Design review of a minibinder against a DUF6265 domain-containing protein

The target was a DUF6265 domain-containing protein from Bacteroidota.

Target sequence: MKKIILSLTIFLFAMQTHAQTTEAFKWLTGTWKINTGQGYVVEQWDLLNDSTYCGRSFFVKPSNDTLPQEAILLVLRKGSWYYIPTVIGQNNSKPVTFKVQFVGRSEFICTNPDHDFPQRIAYRRIKNRLFASIEGLNKGKYAKQNFDFSLE

Starting binder sequence: VDFDDDDDDEEEEKLLEALEKRFKKKGSKKEDYVFAIAYAKAALEFVKEFPDSDLAKFAKEFIKEAEKKLQ

All structures and changes in binding came from computational prediction, not from laboratory measurement.

In round 1, the binder with L15P was predicted to underperform the starting design, which remained the reference, meaning the best design so far. L15, in the binder's first helix, had rested against target T52 and L73. With proline there, the binder could not be placed reliably on the target. Proline lacks a backbone amide hydrogen, so it probably disrupted the helix as well as removing the leucine's packing.

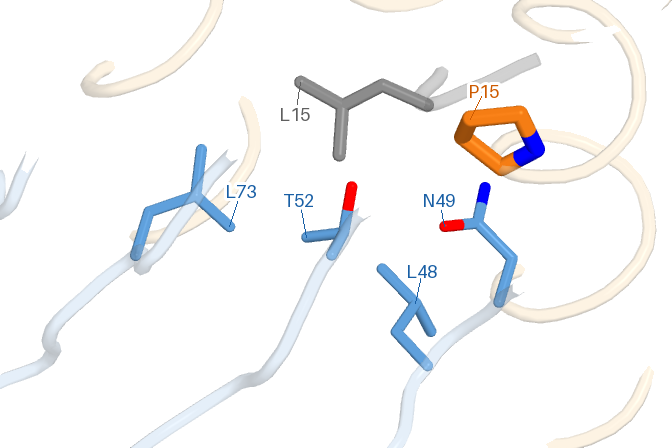
L15P near target L48, N49, T52 and L73, with the old side chain in gray, the new one in orange and target residues in blue. Each close-up shows one of several predicted models, with close polar atoms joined by dashes; some don't hold up in repeat predictions, and the text doesn't count them.

As a result of K14R in round 2, predicted affinity held, and the reference was unchanged. Lysine at this first-helix position formed a salt bridge with target D50, and arginine did the same, suggesting that either positive side chain could serve. The neighboring binder residue L15 lost its contact with target L73, at no evident net cost.

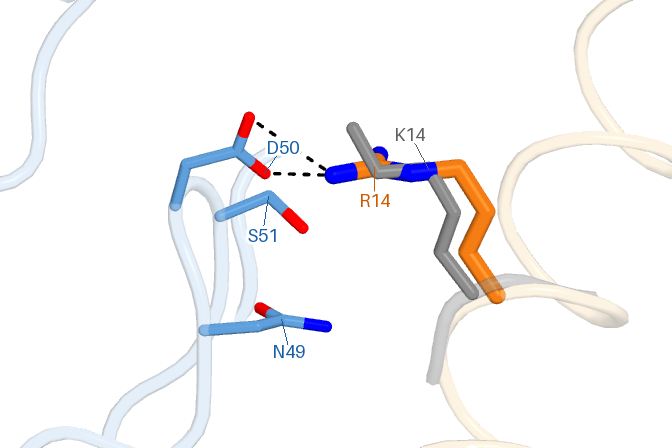
K14R beside target N49, D50 and S51.

With Y39F in place in round 3, the binder roughly matched the reference in modelled binding, and the edit was not kept. Y39, in the second helix, lay against target C54, A71, I72 and L73 and hydrogen-bonded to the backbone of G55. Phenylalanine, lacking the hydroxyl, gave up that bond but retained the packing and also met target R56. The ring appeared to matter more than the hydroxyl.

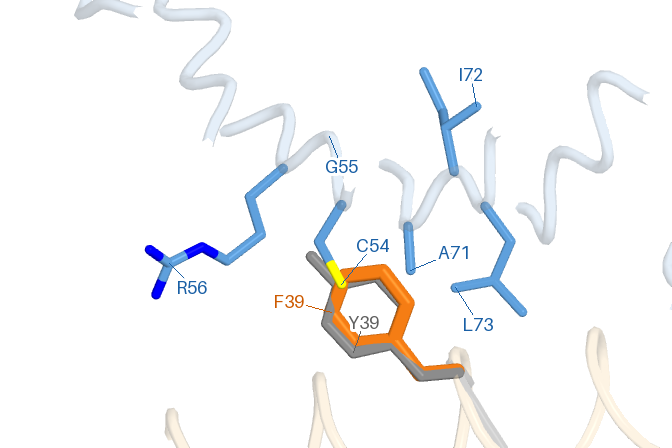
Y39F among target C54, G55, R56, A71, I72 and L73.

In round 4, the binder with F35H was predicted to bind less well than the reference. F35, in the second helix, had covered a broad patch made of target R56, F58, P68, E70, A71 and I88. The histidine variant gave no dependable bound arrangement and was dropped. Its smaller, more polar ring was probably a poor substitute against the nonpolar parts of that patch.

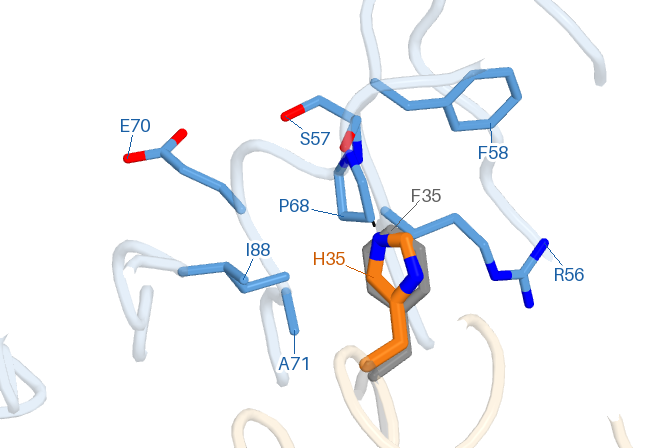
F35H with target R56, F58, P68, E70, A71 and I88.

As a result of A42G in round 5, predicted affinity increased, and this design became the reference. A42, in the second helix, had sat against target L73 and I84, whereas glycine only grazed those residues, T86 and P95. Glycine usually destabilizes a helix, and the reduced contact did not itself explain the gain. Removing the methyl group may have let the surrounding helix settle more comfortably on the target's strands.

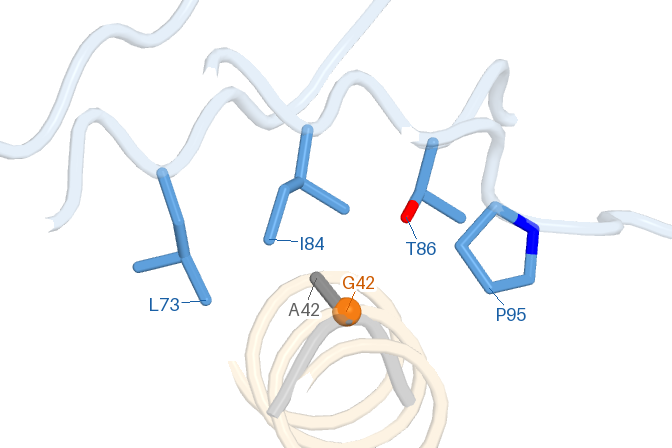
A42G facing target L73, I84, T86 and P95.

With E45Q in place in round 6, the binder fell short of the reference in computed affinity, so glutamate stayed. In the reference, E45 of the second helix touched target I84 and P95 and hydrogen-bonded to T97. Glutamine kept only the P95 contact. Since the two side chains are similar in size, the charged carboxylate was probably the better partner for the threonine, with that bond also holding the side chain against I84.

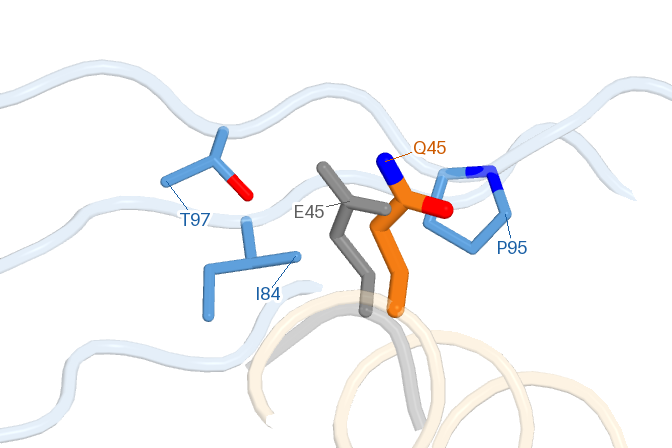
E45Q near target I84, P95 and T97.

In round 7, the binder with L15A was predicted to underperform the reference and was set aside. Leucine had reached target T52 and L73, while alanine made only glancing contact with L48, N49 and T52. Binder E12 gained packing against target R77, but this did not compensate. Because alanine suits a helix well, the loss pointed to a need for hydrophobic reach at position 15.

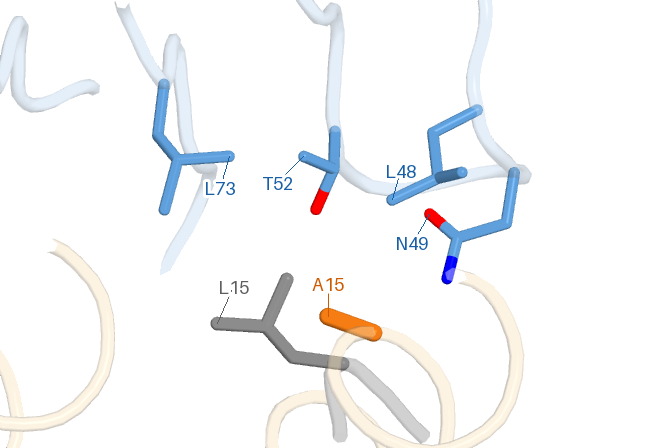
L15A beside target L48, N49, T52 and L73.

As a result of F35L in round 8, modelled affinity decreased, and phenylalanine was retained. Its ring contacted target R56, F58, P68 and I88 in the reference, but leucine reached only R56 and I88. Elsewhere, binder E12 lost its salt bridge to target R77, and binder L19 and V34 came away from target L48 and P68, respectively. Together with the histidine result, this suggested that the site needed a side chain both broad and nonpolar.

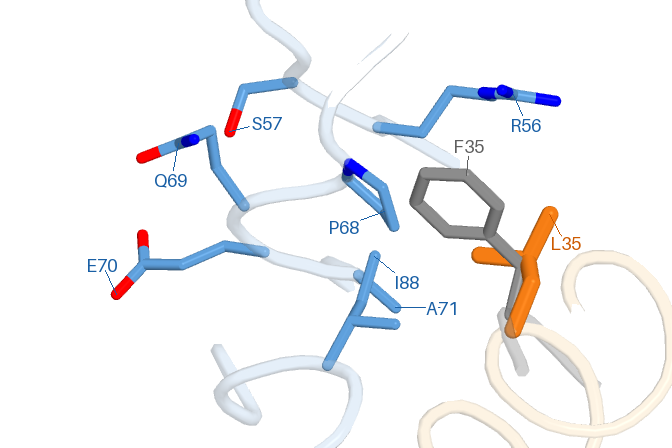
F35L with target R56, P68, E70, A71 and I88.

With K30S in place in round 9, the binder was expected to bind about as well as the reference, which stood. Neither lysine nor serine at this second-helix position made a lasting contact with the target, which probably explained the indifference. Binder E45 gained packing against target T97, while binder L19 lost its contact with target L48.

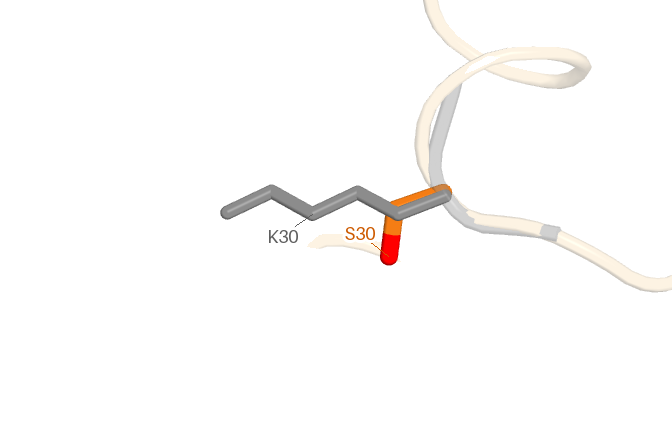
K30S, with no target residue close enough to be drawn.

In round 10, the binder with Y39F, now alongside A42G, was predicted to outbind the reference and replaced it. As before, the hydrogen bond to the backbone of target G55 disappeared, and the ring met R56 in addition to C54, A71, I72 and L73. Binder K41 gained a contact with target S93. In the first helix, L15 left target T52, L19 and R22 left target L48, and R22 approached the like charge of target R56.

Those mixed changes did not clearly account for the improvement. However, A42G was the only sequence difference from round 3, where the same edit had been neutral. Glycine, about one helical turn away, may have allowed the phenylalanine to seat better.

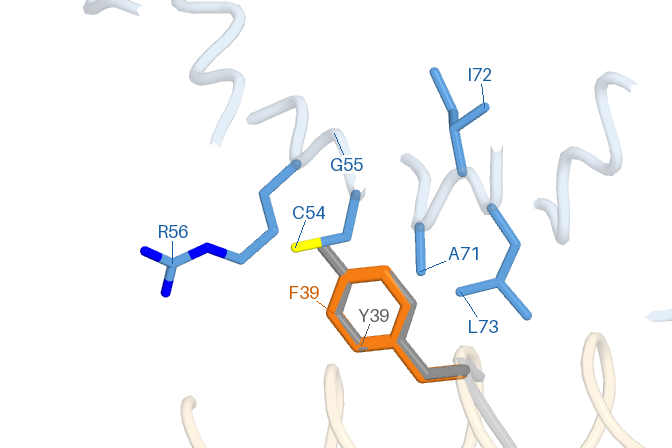
Y39F surrounded by target C54, G55, R56, A71, I72 and L73.

As a result of E31R in round 11, predicted affinity fell sharply, and the edit was discarded. Both side chains at this second-helix position hydrogen-bonded to target T66 and lay against P68, so the direct contacts did not explain the drop. Binder F35 gained target A71, while binder K41 and E45 lost target S93 and I84, respectively. The reversed charge or greater bulk may have disturbed the seating of the helix.

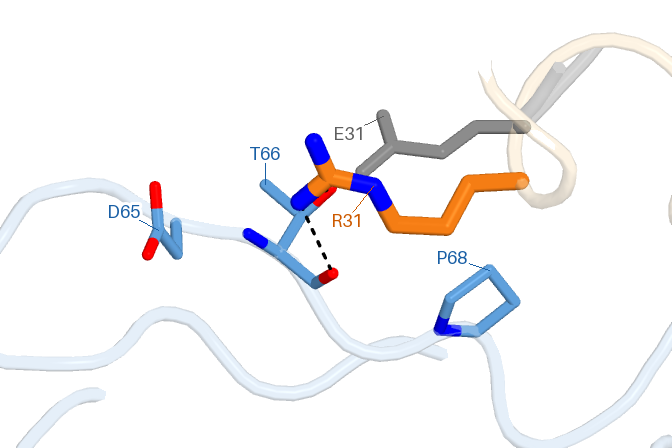
E31R near target D65, T66 and P68.

With F50W in place in round 12, the binder about equalled the reference in predicted binding, and the edit was not carried forward. F50, in a binder loop, only brushed target R77, whereas the larger tryptophan packed against it. Binder D8 meanwhile lost its salt bridge to that same arginine, so one interaction may simply have been traded for another.

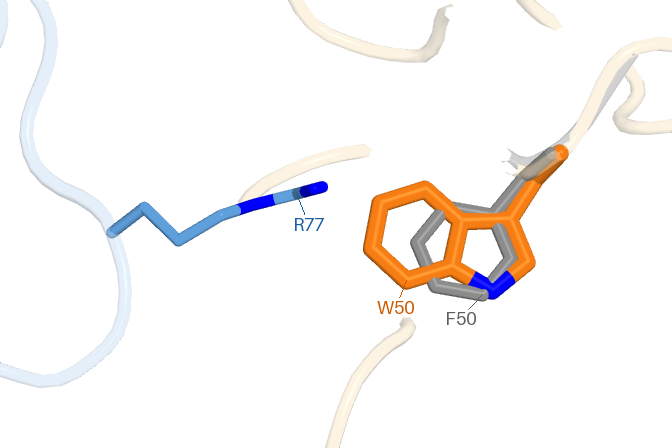
F50W beside target R77.

In round 13, the binder with D8E was computed to bind much like the reference, so aspartate stayed. D8, in the first helix, formed salt bridges with target R77 and K78 and also packed against K78. The longer glutamate preserved both interactions with K78 but lost R77, while binder R22 regained target L48. The bridge to R77 therefore seemed dispensable.

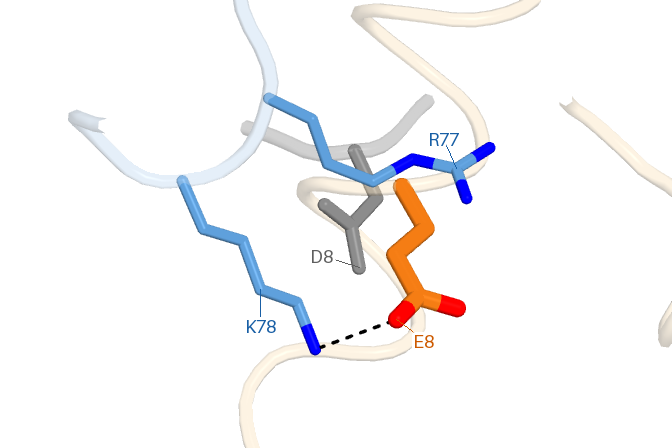
D8E next to target R77 and K78.

As a result of E45R in round 14, modelled affinity decreased greatly, and the reference stood. Glutamate had lain against target I84, P95 and T97 and hydrogen-bonded to T97, but arginine retained only P95, and the binder shifted on the target. Binder D8 lost its hold on target R77 and K78. New contacts from binder F35 to target A71, binder F46 to target Y82 and binder E49 to target T97 did not make up the difference. As with glutamine, losing the carboxylate seemed to remove an anchor, and a bulky positive replacement probably compounded the damage.

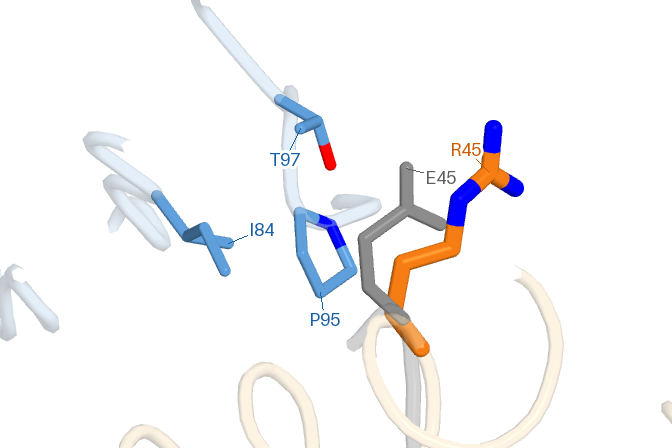
E45R facing target I84, P95 and T97.

With F62L in place in round 15, the binder was predicted to outperform the reference and took its place. Position 62 lay in the third helix, where neither residue touched the target consistently. The only contact change was the loss of the salt bridge from binder D8 to target R77, which did not explain a gain. Leucine may have acted indirectly, through the packing of the binder's own helices.

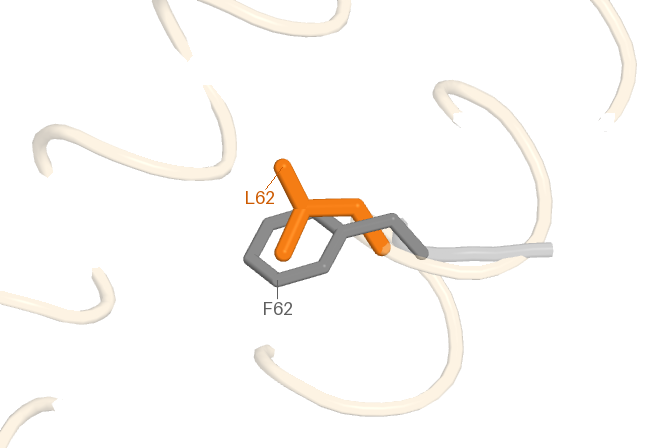
F62L, with no target residue near enough to appear.

In round 16, the binder with E31N roughly matched the reference in predicted affinity, and the edit was not adopted. Asparagine kept glutamate's hydrogen bond to target T66 and its contact with P68, and added a bond to the T66 backbone. A negative charge thus seemed unnecessary here, implying that arginine had suffered from its positive charge or its size.

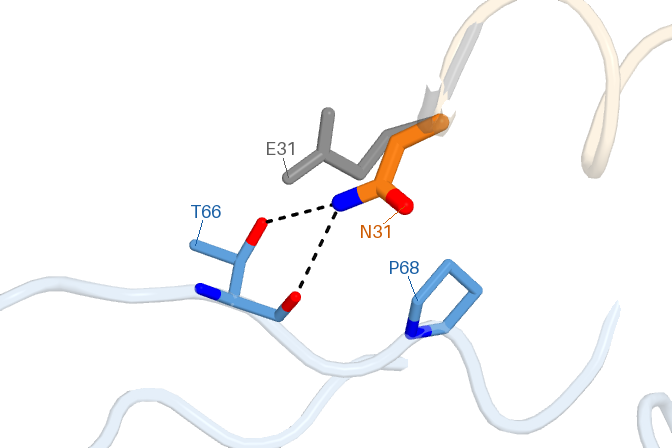
E31N beside target T66 and P68.

The best design was the reference from round 15. It carried A42G, Y39F and F62L and was predicted to bind far better than the starting design.

Final binder sequence: VDFDDDDDDEEEEKLLEALEKRFKKKGSKKEDYVFAIAFAKGALEFVKEFPDSDLAKFAKELIKEAEKKLQ

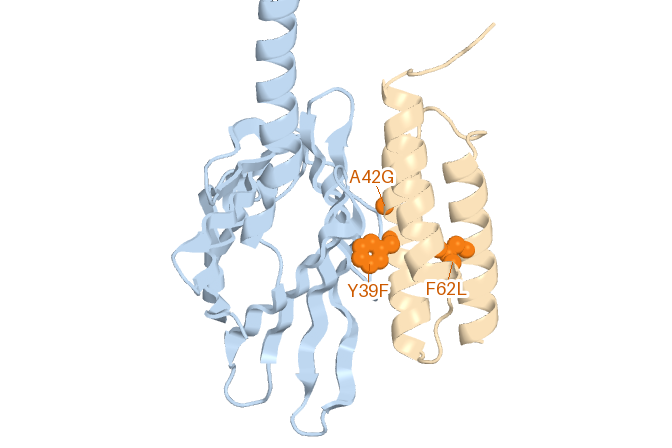
The final complex, with the target in pale blue, the binder in pale orange and the side chains that differ from the start as orange spheres.

Overall, the predictions favored a binder that laid a largely nonpolar second helix across the target's strands. They preferred phenylalanine at binder position 35, against target R56, F58, P68 and I88, and glutamate at 45, bonded to target T97. Glycine was favored over alanine at 42, and with it present, phenylalanine over tyrosine at 39. Position 31 accepted glutamate or asparagine as a partner for target T66. Binder V34, A38, K41 and F46 completed this face but were not varied.

In the first helix, the predictions favored leucine at 15, which ended against target L73 and V75. They accepted either lysine or arginine at 14 opposite target D50, and either acidic residue at 8 opposite target K78. Away from the interface, leucine was preferred to phenylalanine at 62, for reasons that stayed unclear. The substitutions to avoid, on these predictions, were proline or alanine at 15, histidine or leucine at 35, glutamine at 45 and, above all, arginine at 31 or 45.